# Side-chain changes in a minibinder against a MarR-type protein

The target was an HTH marR-type domain-containing protein.

Target sequence: MTDRRLAISAWESLFRAQHEILREISGDFGEDELTQAEYDVLLTVVRGDDNSARLRDVTANMLISQPSVSRLVDRMVARDLISKCVDPLDGRGAIVRATERGAAAFRRLATVHGRSIAERMSVLSDDELAQLQQLTAKLRGA

Starting binder sequence: DDDDEESVAAKYKRLFDKGEEYMNQMSALLEGGLESEEDAKEFARTMKKFARVKRILARRFMFQ

Predicted complex (target, then binder):
Amino acid sequence: MTDRRLAISAWESLFRAQHEILREISGDFGEDELTQAEYDVLLTVVRGDDNSARLRDVTANMLISQPSVSRLVDRMVARDLISKCVDPLDGRGAIVRATERGAAAFRRLATVHGRSIAERMSVLSDDELAQLQQLTAKLRGA
Amino acid sequence: DDDDEESVAAKYKRLFDKGEEYMNQMSALLEGGLESEEDAKEFARTMKKFARVKRILARRFMFQ
Repeated sequence: MTDRRLAISAWESLFRAQHEILREISGDFGEDELTQAEYDVLLTVVRGDDNSARLRDVTANMLISQPSVSRLVDRMVARDLISKCVDPLDGRGAIVRATERGAAAFRRLATVHGRSIAERMSVLSDDELAQLQQLTAKLRGA
Repeated sequence: DDDDEESVAAKYKRLFDKGEEYMNQMSALLEGGLESEEDAKEFARTMKKFARVKRILARRFMFQ
């Protein structure tokens, strides 16, 4: 029989561990290549079809107002990180596309995040990491 | 410009702080056993807020 208090405690440990790790790796954002806001734009764009997204979808994933996103996008165009064109399906909208330079900058920062995650997870041995994968797969219904 | 970018960094910091507050609130309610209808409603409201914060914070670090 499952101990109810232990089960609830384990559930809390999962989301607390994730929250603490996310806070630590958010410290990877610096002032060097991409700002946090620029990364957030590219995150939506690079994951879209053909490295592109509608401006409205970019805005929906941002923490700042639509006018602020529009100004940020224009600055990123000037930096050759993205391009913007009229949405062929909606003449009042825009499509934002990552340039080769923008996509590469995003990938470099994503690589830094991957290294930070690996370093943080190294408090667990390889055997413990494998067990964690198995246990979390079991919780997901695998 | 620079002010917008500083605002974004501050917004994320507040979201991390709020997430911790919500987790502490949920833990306190769970410690009490969720026996009252009032506590159960408070837990549900807090969980909803936490879920939103978690989606926003986690999306930036999800690898493909």

All structures and binding outcomes here came from computation, and none was measured.

## The binder's helices and termini

The first mutant was E5S+F16I. Binder Glu5 had touched target Thr35 and paired with Arg75 near the like-charged Glu38, while Phe16 lay against target His19, Leu22, Arg23 and Ser26. The predicted binding call was a gain, making this mutant the incumbent, the design on which further changes were built. Ser5 made no lasting contact and Ile16 kept only target His19 and Arg23, so the contacts left the gain unexplained.

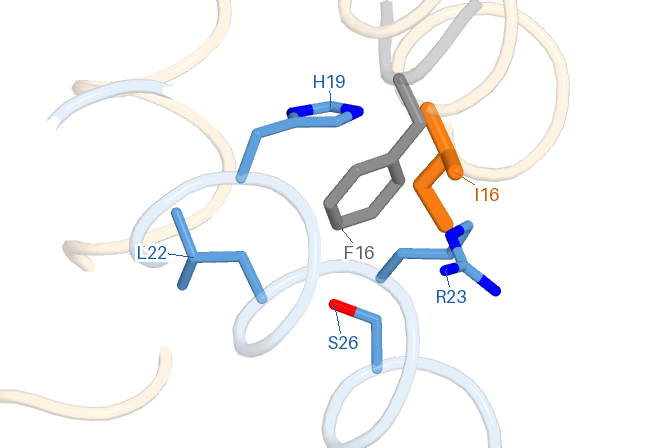
F16I beside target His19, Leu22, Arg23 and Ser26, with the old side chain gray, the new one orange and the target blue. Here and below, any dashes link polar atoms that lie close in one sampled model; the text counts only contacts that most of the models share.

V8I+F63L changed Val8, which touched target Gln36 and Ala37, and Phe63, which rested on target Phe106, Ala110, His113 and Gly114. My guess from the prediction was that it greatly weakened binding. Ile8 exchanged target Gln36 for Ile64, and Leu63 retained only Ala110. Leucine probably could not cover the surface that the ring had spanned.

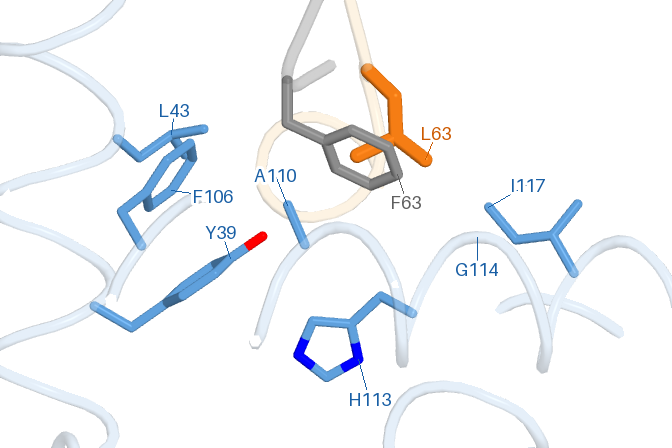
F63L with target Phe106, Ala110, His113 and Gly114.

In F50V+A58N, the replaced Phe50 had contacted target Phe15 and His19, and Ala58 had met target Leu22. Predicted binding worsened sharply. Asn58 added a hydrogen bond to target Gln18, but Val50 had no stable partner. The new bond may have been poor compensation for lost aromatic packing.

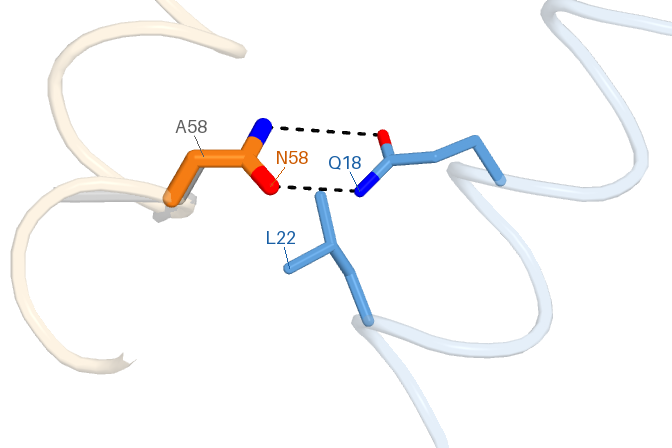
A58N with target Gln18 and Leu22.

I16D+M23D put aspartates at Ile16, against target His19 and Arg23, and Met23, against target Phe15, Arg16 and His19. The computed call was a large loss. No reliable complex emerged. Despite the nearby arginines, burying two carboxylates in place of nonpolar groups was probably too costly.

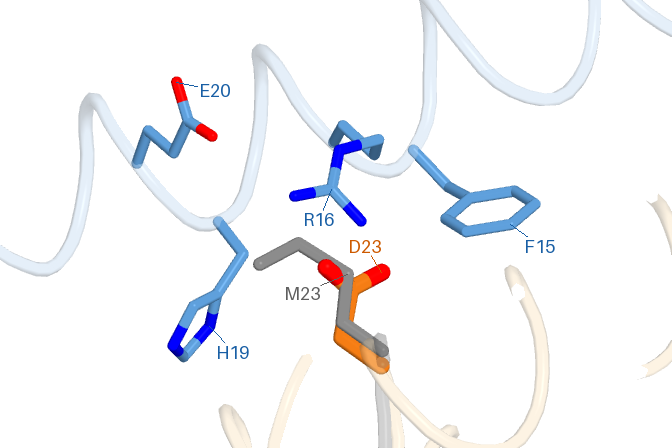
M23D laid onto the earlier design's pose, with target Phe15, Arg16 and His19.

A58M+F63L lengthened Ala58, next to target Leu22, and changed Phe63 on the target's Phe106–Gly114 surface. I expected from the model that it weakened binding. Met58 also reached target Gln18, whereas Leu63 only grazed target Arg47 and Ala110. The missing ring was again a plausible cause.

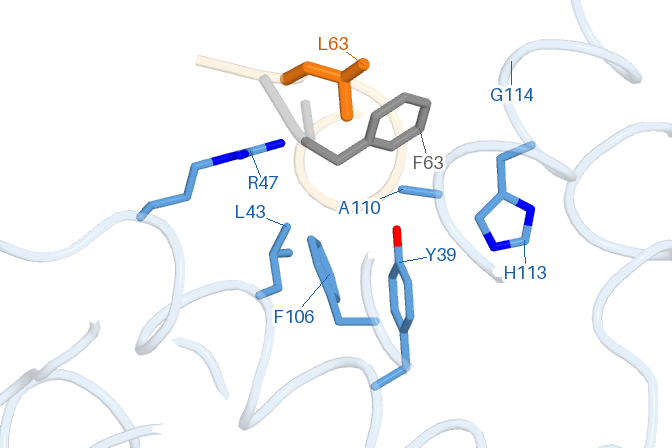
F63L with target Arg47, Phe106, Ala110, His113 and Gly114.

## Contacts along the first binder helix

D3N+Y12F altered Asp3, which touched target Ile64 and hydrogen-bonded to Ser65, and Tyr12, which touched target Leu63 and hydrogen-bonded to Asp40. Modelled binding worsened greatly. Asn3 held no consistent contact, and Phe12, lacking the hydroxyl, kept only target Leu63. Losing either polar anchor could have been responsible.

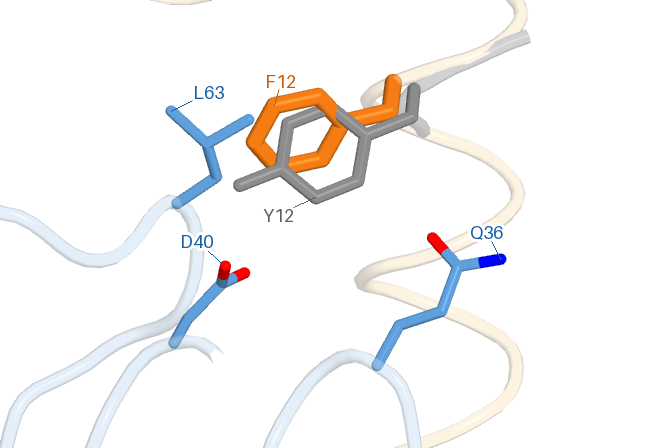
Y12F with target Gln36, Asp40 and Leu63.

M23W+F63V enlarged Met23, on target Phe15, Arg16 and His19, and shortened Phe63, on the target's Phe106–Gly114 surface. The predicted call was a loss. Trp23 kept the same partners, but Val63 no longer reached target His113 or Gly114. Valine was probably too small, although the bulky tryptophan may have contributed.

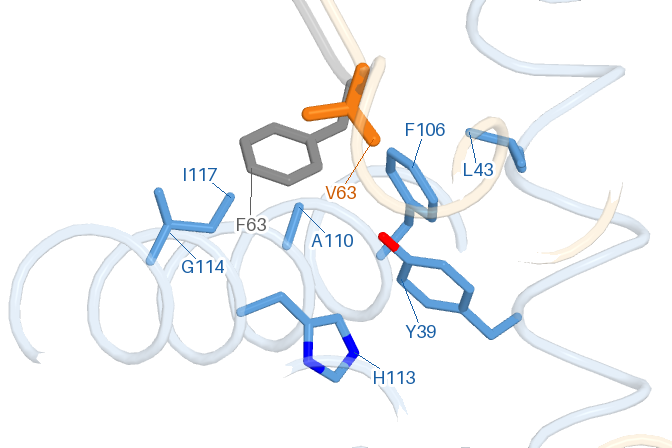
F63V with target Phe106, Ala110, His113 and Gly114.

M23V+K54T changed the same Met23 together with Lys54, which hydrogen-bonded to target Gln18. My reading of the prediction was that it strengthened binding, and it became the incumbent. Val23 kept all three partners, Thr54 touched target Gln18 without the bond, and binder Met47 gained target Phe15. Shorter side chains may have let the helices settle more snugly, though neither change was tested alone.

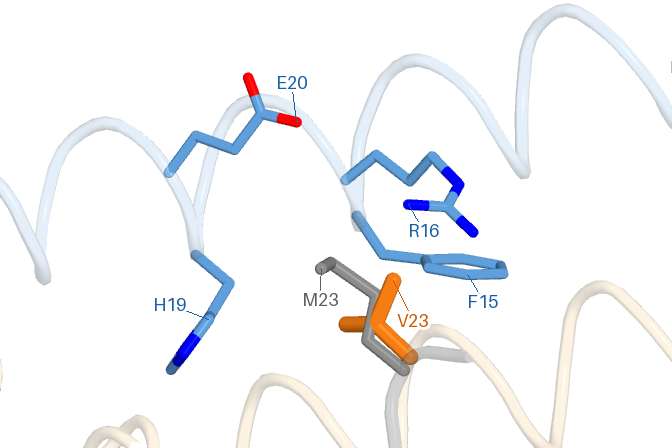
M23V with target Phe15, Arg16 and His19.

D4F+G19E replaced Asp4, hydrogen-bonded to target Ser65 and Ser68 and paired with Arg71, and Gly19, which scarcely met target His19. Predicted binding worsened. Phe4 merely rested against target Ser68 and Arg71. Glu19 hydrogen-bonded to target His19, but binder Ile16 and Glu20 lost their backbone-mediated bonds to it. The ring probably suited that polar patch less well than a carboxylate.

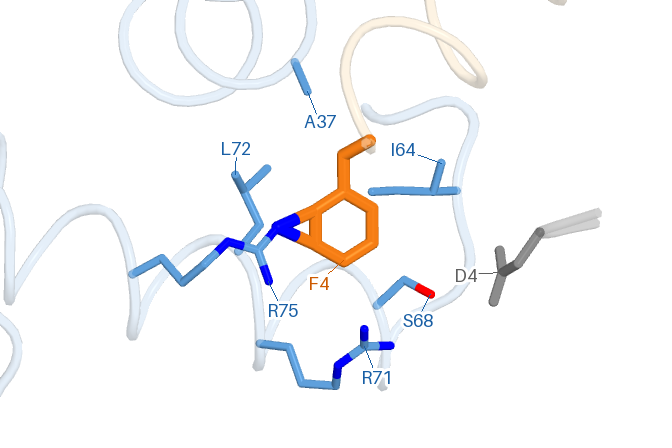
D4F, with the old binder laid onto the new pose, beside target Ser68 and Arg71.

## The surfaces around target Asp40 and Phe15

K11D+R60K changed Lys11, against target Leu63 and Ile64, and Arg60, which lay on target Phe29, hydrogen-bonded to Gln36 and Tyr39, and formed a salt bridge with Asp40. The computed call was a large loss. The complex could not be modelled with confidence. Aspartate probably lacked Lys11's nonpolar reach, and lysine lacked arginine's flat, multiply bonding guanidinium group.

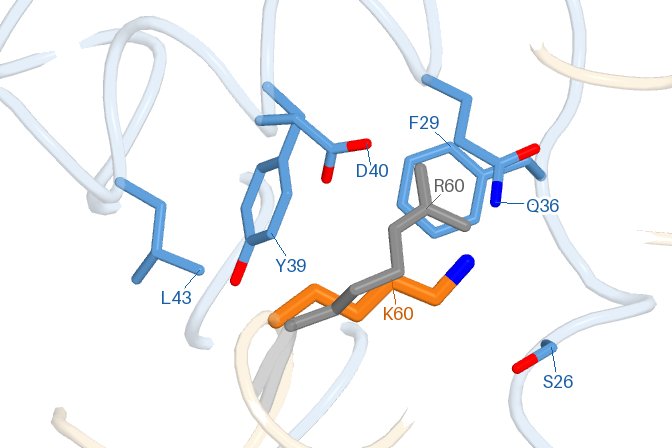
R60K with target Phe29, Gln36, Tyr39 and Asp40.

S5D+M26L involved Ser5, without a regular partner, and Met26, on target Phe15. My guess from the model was that it left binding essentially unchanged, and the incumbent stayed. Asp5 was likewise unengaged and Leu26 kept target Phe15, suggesting tolerance at both positions.

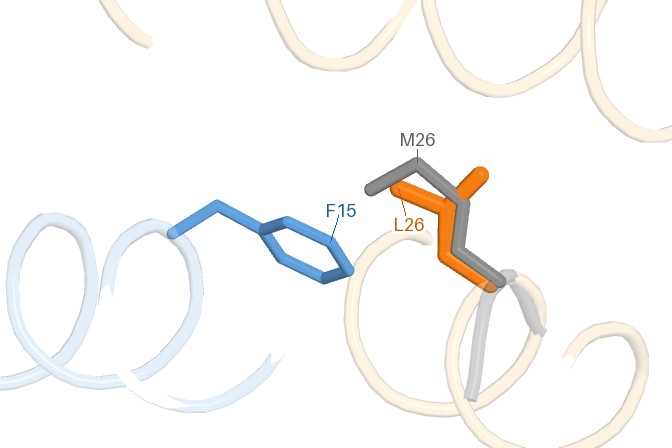
M26L with target Phe15.

Y12F+T54N changed Tyr12, bonded to target Asp40, and Thr54, against target Gln18. Modelled binding worsened. Asn54 still touched target Gln18, while Phe12 again lost Asp40. Two unfavorable mutants sharing this change suggested that the hydroxyl mattered.

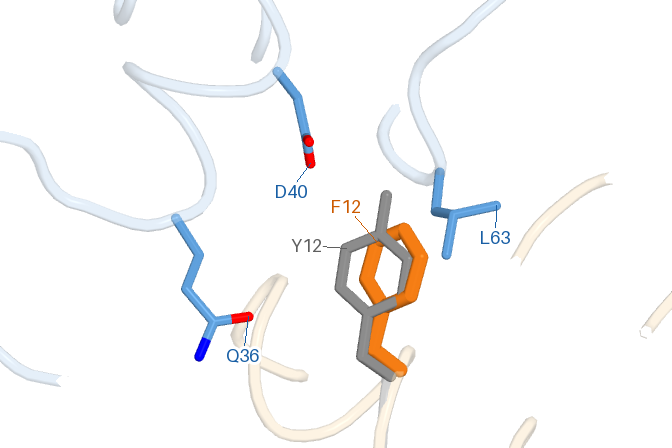
Y12F with target Gln36, Asp40 and Leu63.

## The end of the second binder helix

R60K+F63A changed Arg60, paired with target Asp40, and Phe63, now on target Phe106, Ala110 and His113. The predicted call was a large loss. Lys60 touched target Ser26 and Tyr39 but gave up Phe29, Gln36 and Asp40, and Ala63 kept only target Phe106. Positive charge alone apparently could not preserve arginine's contacts, and the lost ring probably added to the cost.

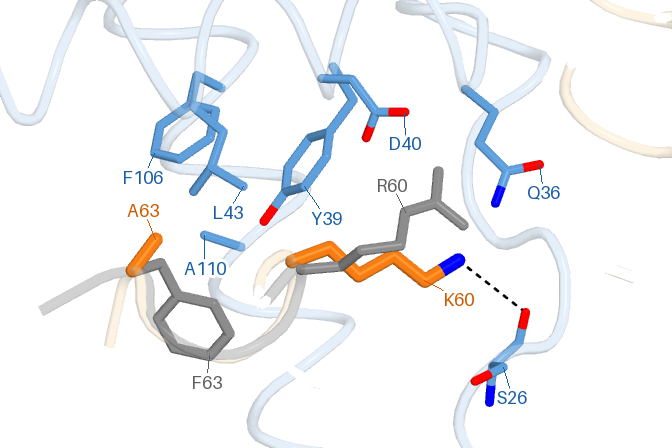
R60K+F63A with target Ser26, Gln36, Tyr39, Asp40, Phe106 and Ala110.

L57H+R59F replaced Leu57, which brushed target His19 and Leu22, and Arg59, which hydrogen-bonded to the backbone of target Asn61. I inferred from the prediction that it greatly weakened binding. No trustworthy pose was found. Phenylalanine could not supply that side-chain bond, and histidine may have disturbed local packing.

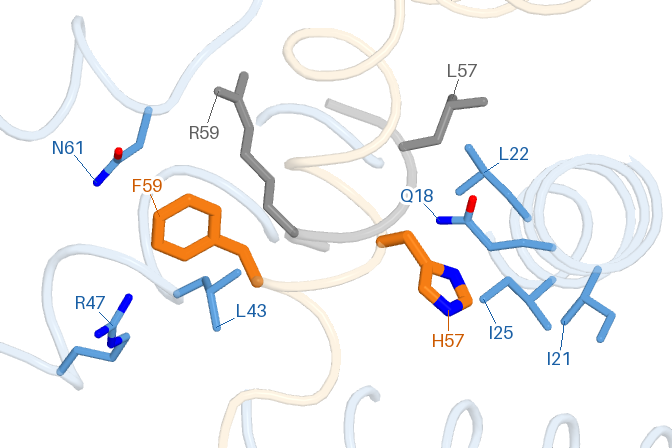
L57H+R59F with target Gln18, Leu22, Arg47 and Asn61.

M47F+F61H changed Met47, on target Trp11 and Phe15, and Phe61, among target Leu22, Ile25, Phe29, His113 and Ile117. Computed binding worsened. Phe47 lost target Phe15, and His61 lost target Leu22 and His113. The smaller, more polar imidazole probably filled this hydrophobic pocket less well.

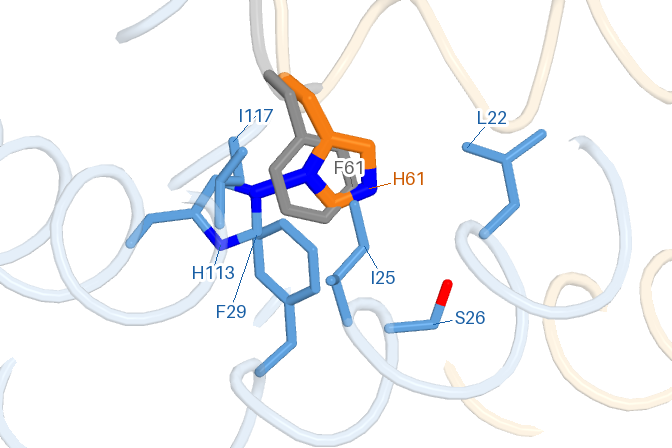
F61H with target Leu22, Ile25, Phe29, His113 and Ile117.

R59K+R60L replaced both Arg59, bonded to target Asn61, and Arg60, bonded to target Gln36 and Asp40. The predicted call was a large loss. The model gave no dependable arrangement of the chains. Leucine could form neither of Arg60's side-chain bonds, and lysine may have been an imperfect substitute for Arg59.

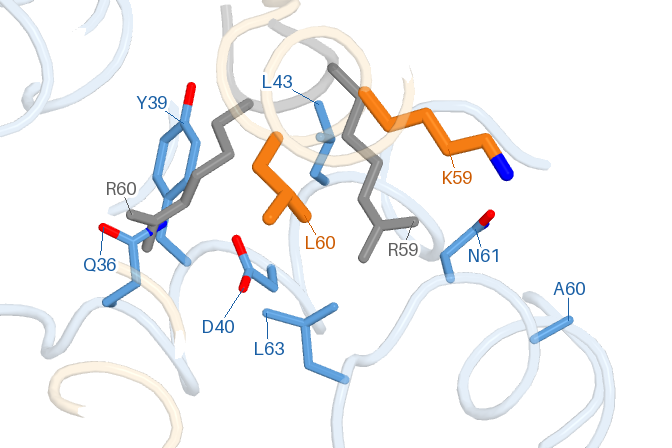
R59K+R60L with target Gln36, Tyr39, Asp40 and Asn61.

L57A+R60M shortened Leu57, lightly touching target His19 and Leu22, and changed Arg60 at target Phe29, Gln36 and Asp40. My guess from the computation was that it greatly weakened binding. The pose was again uncertain. Methionine offered length without charge, which was probably insufficient, though Ala57 could have shared the blame.

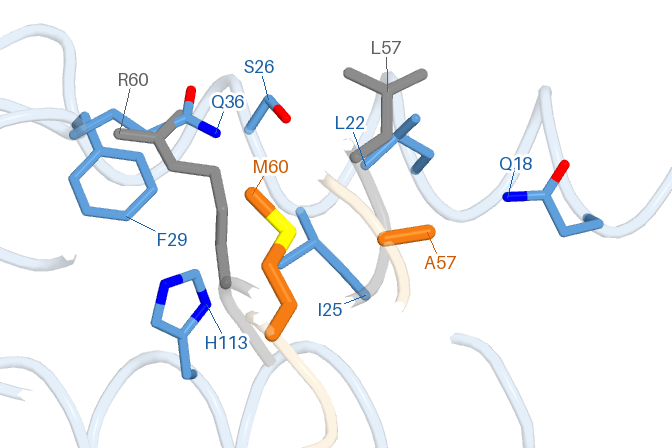
L57A+R60M with target Leu22, Phe29 and Gln36.

## What the target wants from a binder

The best design carried E5S+F16I+M23V+K54T. It had a confidently modelled interface and was predicted to bind far better than the starting binder.

Final binder sequence: DDDDSESVAAKYKRLIDKGEEYVNQMSALLEGGLESEEDAKEFARTMKKFARVTRILARRFMFQ

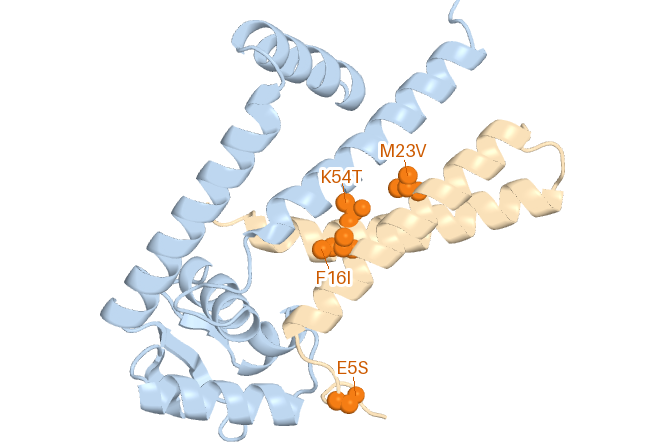
The whole final complex, with the target pale blue, the binder pale orange and side chains differing from the start as orange spheres.

Because changes came in pairs, each preference remained an inference. The predictions favored a binder anchored by Arg60 at target Gln36 and Asp40, Phe61 in the pocket around target Ile25 and Phe29, and Phe63 across target Phe106, Ala110 and His113. They also favored polar support from Tyr12 at target Asp40, Asp4 at target Ser65, Ser68 and Arg71, and Arg59 at the backbone of target Asn61.

Around target Phe15 and His19, they favored nonpolar packing by binder Met47 and Phe50 and the compact Ile16 and Val23, with Thr54 beside target Gln18. Binder position 5 tolerated serine or aspartate, and position 26 methionine or leucine. The predictions argued against acids at binder positions 11, 16 and 23, smaller side chains at 50, 61 and 63, removing the Tyr12 hydroxyl, and replacing Arg60, even with lysine.